The target is the ADF-H domain of mouse twinfilin-2.

Target sequence: GLAFPLQPEAQRALQQLKQKTVNYIQLKLDLERETIELVHTEPTNVAQLPSRIPRDAARYHFFLYKHTHEGDALESVVFIYSMPGYKCSIKERMLYSSCKSRLLDSVEQDFQLEIAKKIEIGDGAELTAEFLYDEVH

Starting antibody Fv, numbered sequentially along each chain: VH: EVQLVQSGAEVKKPGESLKISCKGSGYTSPFDAFGWVRQMPGKGLEWMGIIVPYDSLTRYSPSFQGQVTISADKSITTAYLQWSSLKASDTAMYYCARISLVDPEPIDHWGQGTLVTVSS VL: DIVMTQTPLSSPVTLGQPASISCRSSQSLQTTNDLHALYWLQQRPGQPPRLLIYEASNRASGVPDRFSGSGAGTDFTLKISRVEAEDVGVYYCMQDLQIPLTFGGGTKVEIK

Co-folded model of the target and the binder:
């Protein structure tokens, strides 16, 4: 995989996710700077998650998914790569696909975050509560 | 500067296999991708697919999916286009092009072309 | 598939006079920030294609300023302000918004 370095703001956000002081991170690639940039960390629940997915840009997302399985309360970090079929050139789509694996390696190795599930979507409407439950379980 | 050198012209019979190459030299980057373009005799350009040699990420035109194999050897910065069984309709000029994933110019260097002739 | 339609198919031009080539896409090529996934290539006789214009209006490195691109949405134009002998060849528009990448049918520019 290809590597872009994480900006300091993105690094801090990942530390905050590890500490569970934020529950959602949106990242983007900045082609001019050749870096991974923090977009925002707005608090997000499952019902809001579809609204976080841009229709006209590729993004990486980390979401602390709170769920219950067989009576146990669980918190799982899910990774989401969202890539709309329109408004993003093939060049941009290939770059995000190539940079994904190195980002995930860094997140697990350098920030000690365990990624429970890696999800790829084209449309935010795909991210229903039922979908997330089924993917994690 | 950047140069793309393709393998030489090929004369083949239907049913034979073939693998042609495109080697990049000069300034290259892990962010380089290589595209393959077909030009049938007297016709326009057709995009076949693209590969990032560094991680082998590949995307095909649906028209060529399953018809050809695109591969790469990142250690020598070379992309390949391969047929398992050539048809007469594969007679064409085949170009490779370098595409930087990070620079604004999407196709900035082209190979000289490889003429493939398939006839009995 | 995004269909790219070029007109004219052939453009015979007197040396030193302007040429204009049109490209129409079957759907908008607009990306984020009003950029367009539209490109112009030149193919001189017996040569590989060469990038002239990227993102609808930006000249590639080494391309003379007599070449200019314009347009938005679905309608794009390549202009050569004063045609020179070296400009003979076939010109293609191309989009990279969607797979498959598609080209226009080409416009042959020749000196009459």

All structures and changes in binding here come from computation, not measurement.

## Step 1: VL T32N and N33R

Q: VL Thr32 hydrogen-bonds to the backbone of target Asp56, while VL Asn33 has no lasting contact. What do T32N and N33R do?

A: Predicted affinity is about the same, so the start remains the running best. Asn32 keeps the bond and adds others to target Glu92 and the Lys87 backbone. Arg33 lies against target Leu31 and forms a salt bridge with Glu92. VH contacts also shift away from target Gly1 and Leu2, which may offset these additions.

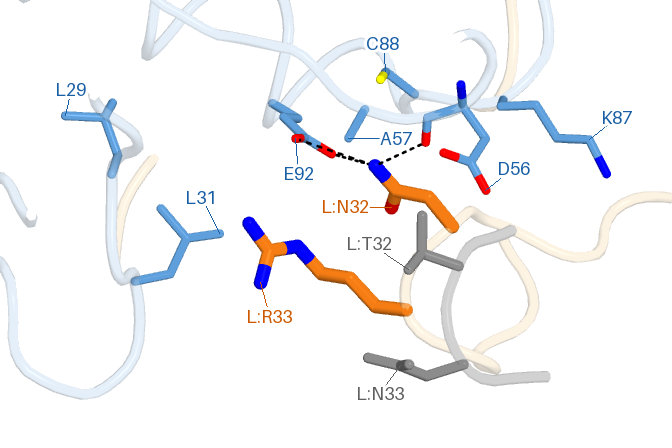
VL T32N and N33R near target Leu31, Asp56, Lys87 and Glu92, with old side chains gray, new ones orange and target residues blue. Each close-up shows one of several predicted models, with close polar atoms joined by dashes; the text goes by what most predictions agree on, which may be fewer bonds.

## Step 2: VH D32A and VL T31D

Q: VH Asp32 makes no consistent contact, and VL Thr31 grazes target Lys87. How do VH D32A and VL T31D fare?

A: The pair probably comes out behind in the prediction and is dropped. No reliable bound structure emerges, so contacts cannot explain why.

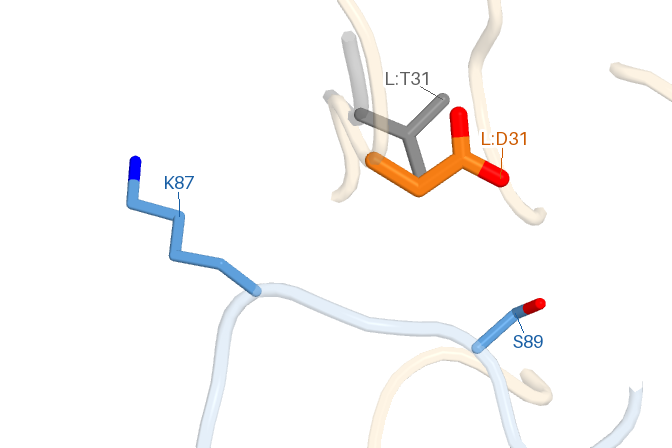
VL T31D beside target Lys87 and Ser89.

## Step 3: VH V102L and VL T31D

Q: VH Val102 rests against target Phe4 and Leu95. What if V102L accompanies VL T31D, next to target Lys87?

A: This design is predicted to bind more weakly, and neither edit is kept. Its placement on the target is uncertain. Sharing T31D with step 2 casts suspicion on the aspartate, though neither step isolates it.

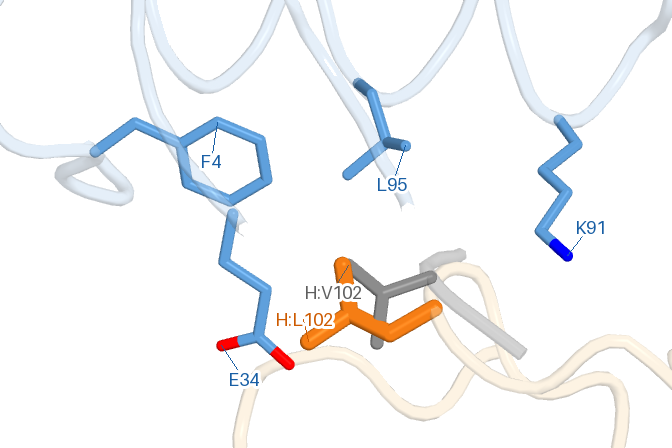
VH V102L among target Phe4, Glu34, Lys91 and Leu95.

## Step 4: VH S100D

Q: In CDR-H3, the backbone of VH Ser100 hydrogen-bonds to target Lys91. What follows from S100D?

A: Predicted affinity is lower, so serine stays. There is no dependable model of the complex. Aspartate might seem a natural partner for lysine, but the original bond uses the backbone, and a charged side chain may disturb the loop presenting it.

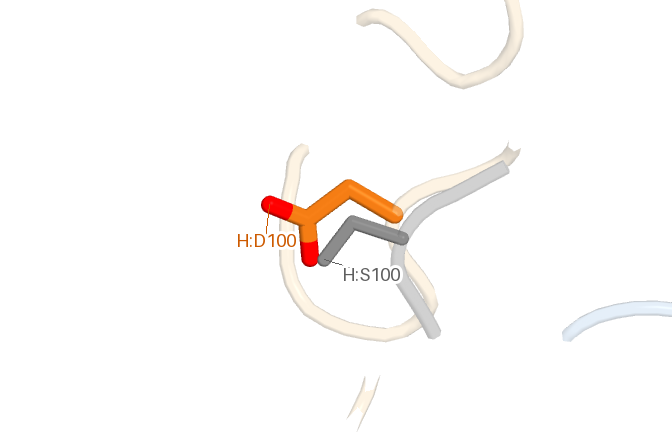
VH S100D, with no target residue near enough to draw.

## Step 5: VH P30I and Y54L

Q: VH Pro30 brushes target Leu2, and VH Tyr54 lies against target Gly1 and Leu2. What is the effect of P30I with Y54L?

A: They come out behind in the prediction and are discarded. The new contacts cannot be placed reliably. Losing either proline's rigidity or tyrosine's broad ring could be responsible.

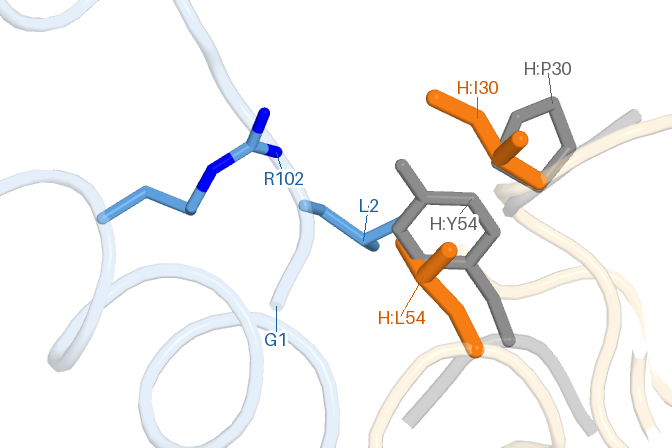
VH P30I and Y54L near target Gly1, Leu2 and Arg102.

## Step 6: VL T32N and L101V

Q: VL Thr32 bonds to the backbone of target Asp56, and VL Leu101, in CDR-L3, presses against target Ile90. What happens with T32N and L101V?

A: The design is predicted to bind far more tightly and becomes the running best. Asn32 again keeps that bond and adds target Glu92 and the Lys87 backbone as partners, while Val101 only skims Ile90. Asparagine's amide may suit this polar patch, and valine may relieve crowding. Since T32N brought no net gain alongside N33R, neither edit can take sole credit.

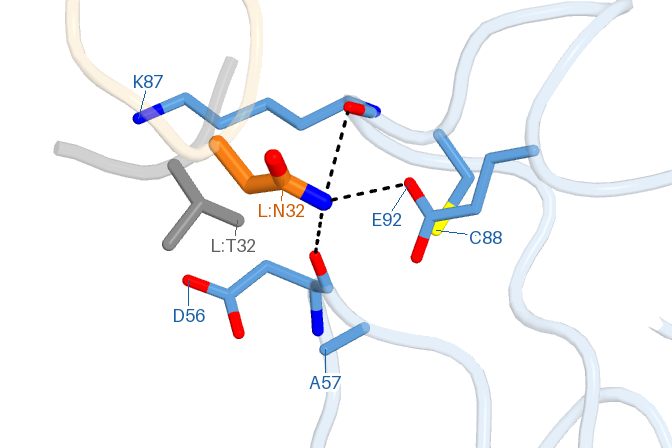
VL T32N with target Asp56, Lys87 and Glu92.

## Step 7: VH L57S

Q: VH Leu57, in CDR-H2, sits against Met94 and Ser97 on the target's helix. How does L57S compare?

A: It comes out behind in the prediction, and leucine is retained. Ser57 hydrogen-bonds to target Ser98, but both this position and VH Leu101 lose contact with Met94, and VL Asn32 loses its bond to target Glu92. The new bond probably cannot repay the lost hydrophobic packing.

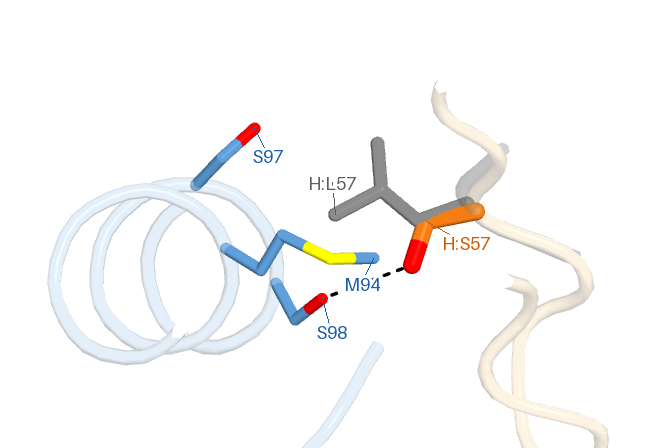
VH L57S beside target Met94, Ser97 and Ser98.

## Step 8: VH F31Y

Q: VH Phe31, in CDR-H1, nestles among target Leu2, Phe4 and Leu95. What does adding a hydroxyl through F31Y do?

A: Predicted affinity hardly moves, and the edit is not kept. Tyr31 retains target Leu2 and Phe4, trades Leu95 for Glu34, and hydrogen-bonds to the Ala3 backbone. Polar gains may roughly balance nonpolar losses.

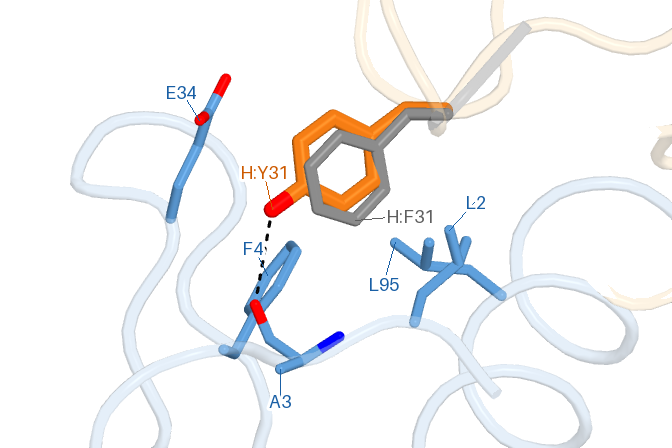
VH F31Y among target Leu2, Ala3, Phe4, Glu34 and Leu95.

## Step 9: VH T28I and D108E

Q: Neither VH Thr28 in CDR-H1 nor VH Asp108 in CDR-H3 touches the target consistently. What comes of T28I and D108E?

A: The design comes out about level in the prediction, leaving the running best unchanged. Neither new residue engages the target, which likely explains this, although VH Pro30 and Phe31 now reach target Gly1.

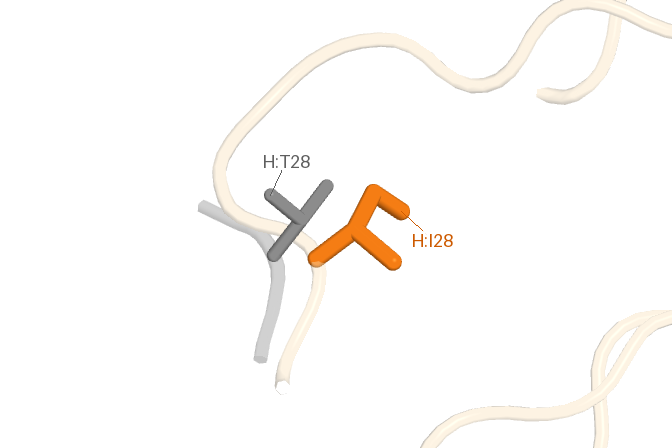
VH T28I, with no target residue within drawing range.

## Step 10: VH V52L and V102L

Q: VH Val52 lightly touches target Leu2, Met94 and Ser98, while VH Val102 contacts target Phe4 and Leu95. How do V52L and V102L fare?

A: Predicted affinity is higher, and both edits join the running best. Leu52 settles against target Leu2. Leu102 keeps target Leu95 and exchanges Phe4 for Leu31 and Glu34. The longer side chains plausibly fill space better, though their contributions cannot be separated. V102L was also in the losing pair of step 3, so the accompanying edits appear to matter.

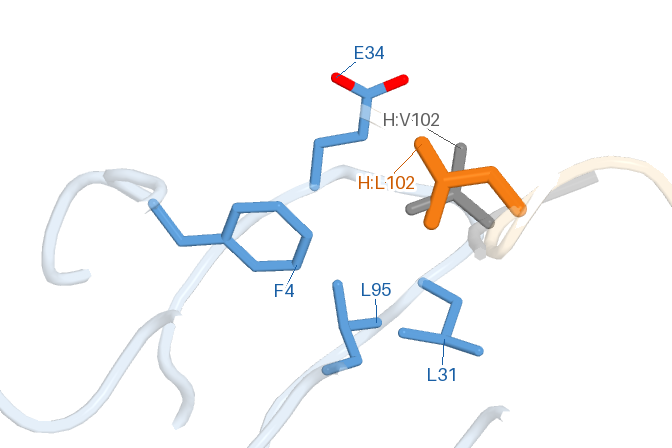
VH V102L with target Phe4, Leu31, Glu34 and Leu95.

## Step 11: VH P106S

Q: In the running best, VH Pro106 of CDR-H3 leans on target Lys91. What does P106S change?

A: It comes out ahead in the prediction and is carried forward. Ser106 scarcely reaches Lys91 and gains no partner, so contacts do not explain the result. Removing proline may let the loop settle more comfortably.

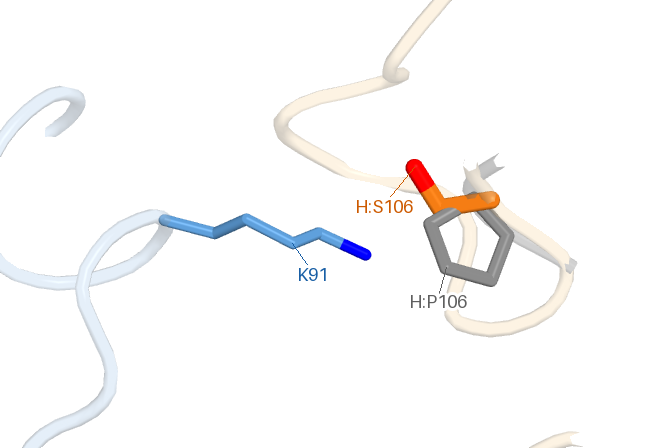
VH P106S next to target Lys91.

## Step 12: VH D55Y and L57T

Q: VH Asp55 touches target Gly1 and hydrogen-bonds to Ser98, while VH Leu57 now covers target Met94, Ser97 and Ser98. What do D55Y and L57T bring?

A: Predicted affinity is far lower, and both are dropped. Tyr55 lies against target Ser98 and Arg102, while Thr57 keeps Met94 and takes over the bond to Ser98. VH Phe31 and Leu52 lose target Leu2, and VH Tyr54 loses Gly1. The bulky tyrosine may displace this packing, and threonine may cover the helix less well.

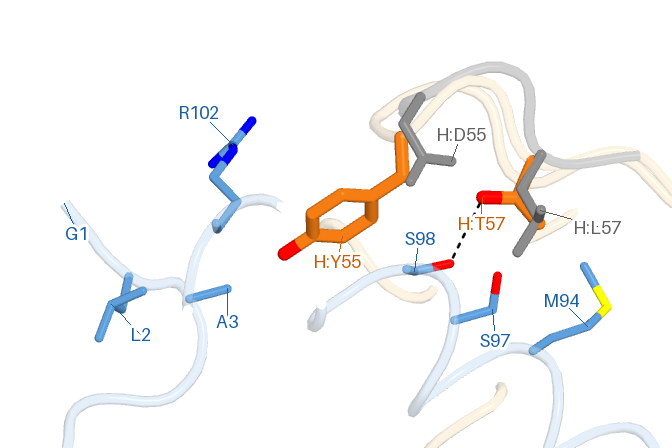
VH D55Y and L57T near target Gly1, Leu2, Met94, Ser98 and Arg102.

## Step 13: VH L57Y and VL T31W

Q: VH Leu57 spans target Met94, Ser97 and Ser98, and VL Thr31 just reaches target Lys87. What happens with the aromatic edits VH L57Y and VL T31W?

A: The design is predicted to bind far more weakly, so the running best stands. Tyr57 touches target Met94 and hydrogen-bonds to Ser97, and Trp31 meets target Leu31 and Ser89. However, VH Asp55, Arg59 and Leu102 lose target Gly1, Met94 and Leu31, respectively. Either large ring may crowd out existing contacts.

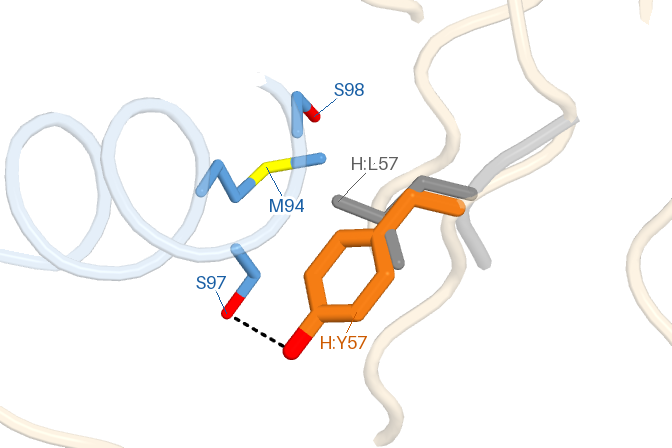
VH L57Y beside target Met94, Ser97 and Ser98.

## Step 14: VL Q98V

Q: VL Gln98, in CDR-L3, hydrogen-bonds to the backbone of target Gly85. How does Q98V compare?

A: It is predicted to bind about as tightly, and glutamine stays. Val98 loses the bond and only grazes target Ile90 and Arg93, while VH contacts shift from target Gly1 and Leu2 toward Ala3. The bond to Gly85 therefore seems dispensable.

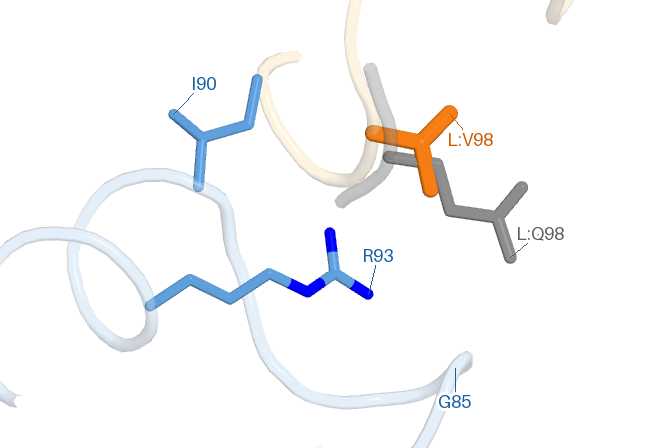
VL Q98V near target Gly85, Ile90 and Arg93.

## What the predictions favor

The best design comes from step 11 and carries VH V52L, V102L and P106S with VL T32N and L101V. Its predicted affinity is far higher than that of the start.

Final sequence: VH: EVQLVQSGAEVKKPGESLKISCKGSGYTSPFDAFGWVRQMPGKGLEWMGIILPYDSLTRYSPSFQGQVTISADKSITTAYLQWSSLKASDTAMYYCARISLLDPESIDHWGQGTLVTVSS VL: DIVMTQTPLSSPVTLGQPASISCRSSQSLQTNNDLHALYWLQQRPGQPPRLLIYEASNRASGVPDRFSGSGAGTDFTLKISRVEAEDVGVYYCMQDLQIPVTFGGGTKVEIK

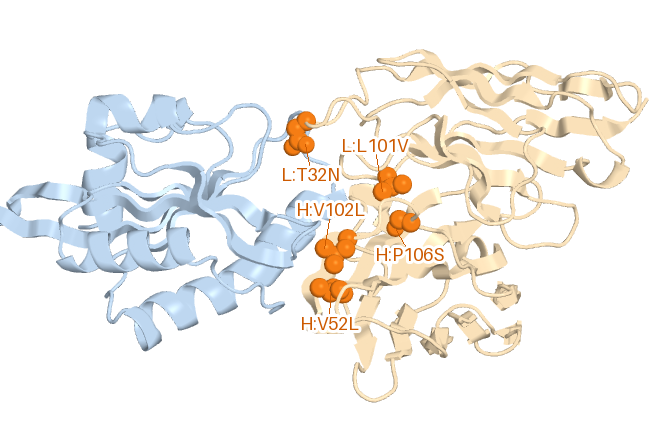
The whole final complex, with the target pale blue, the binder pale orange and side chains that differ from the start as orange spheres.

The predictions favor hydrophobic cover over target Met94 and Leu95 on the helix, and over nearby Leu2 and Phe4. VH Phe31, Ile50 and Tyr54 supply it, along with leucines at VH 52, 57, 101 and 102. VL Ile99 covers target Ile90, where the smaller valine suffices at VL 101.

Polar contacts complete the modelled interface. VL Asn32 bonds to target Asp56, Lys87 and Glu92, and VH Asp55 to target Ser98. The backbones of VH Ser100 and Asp103 hold target Lys91, and that of VL Asp96 holds target Ile90. Serine is favored over proline at VH 106.

The clearest things to avoid are aspartate at VH 100 and serine at VH 57. Threonine or tyrosine at VH 57, aspartate or tryptophan at VL 31, and VH P30I, Y54L and D55Y also look unfavorable, though each appears only in paired edits. Overall, the predictions favor keeping the existing packing over trading it for a new hydrogen bond or a larger ring.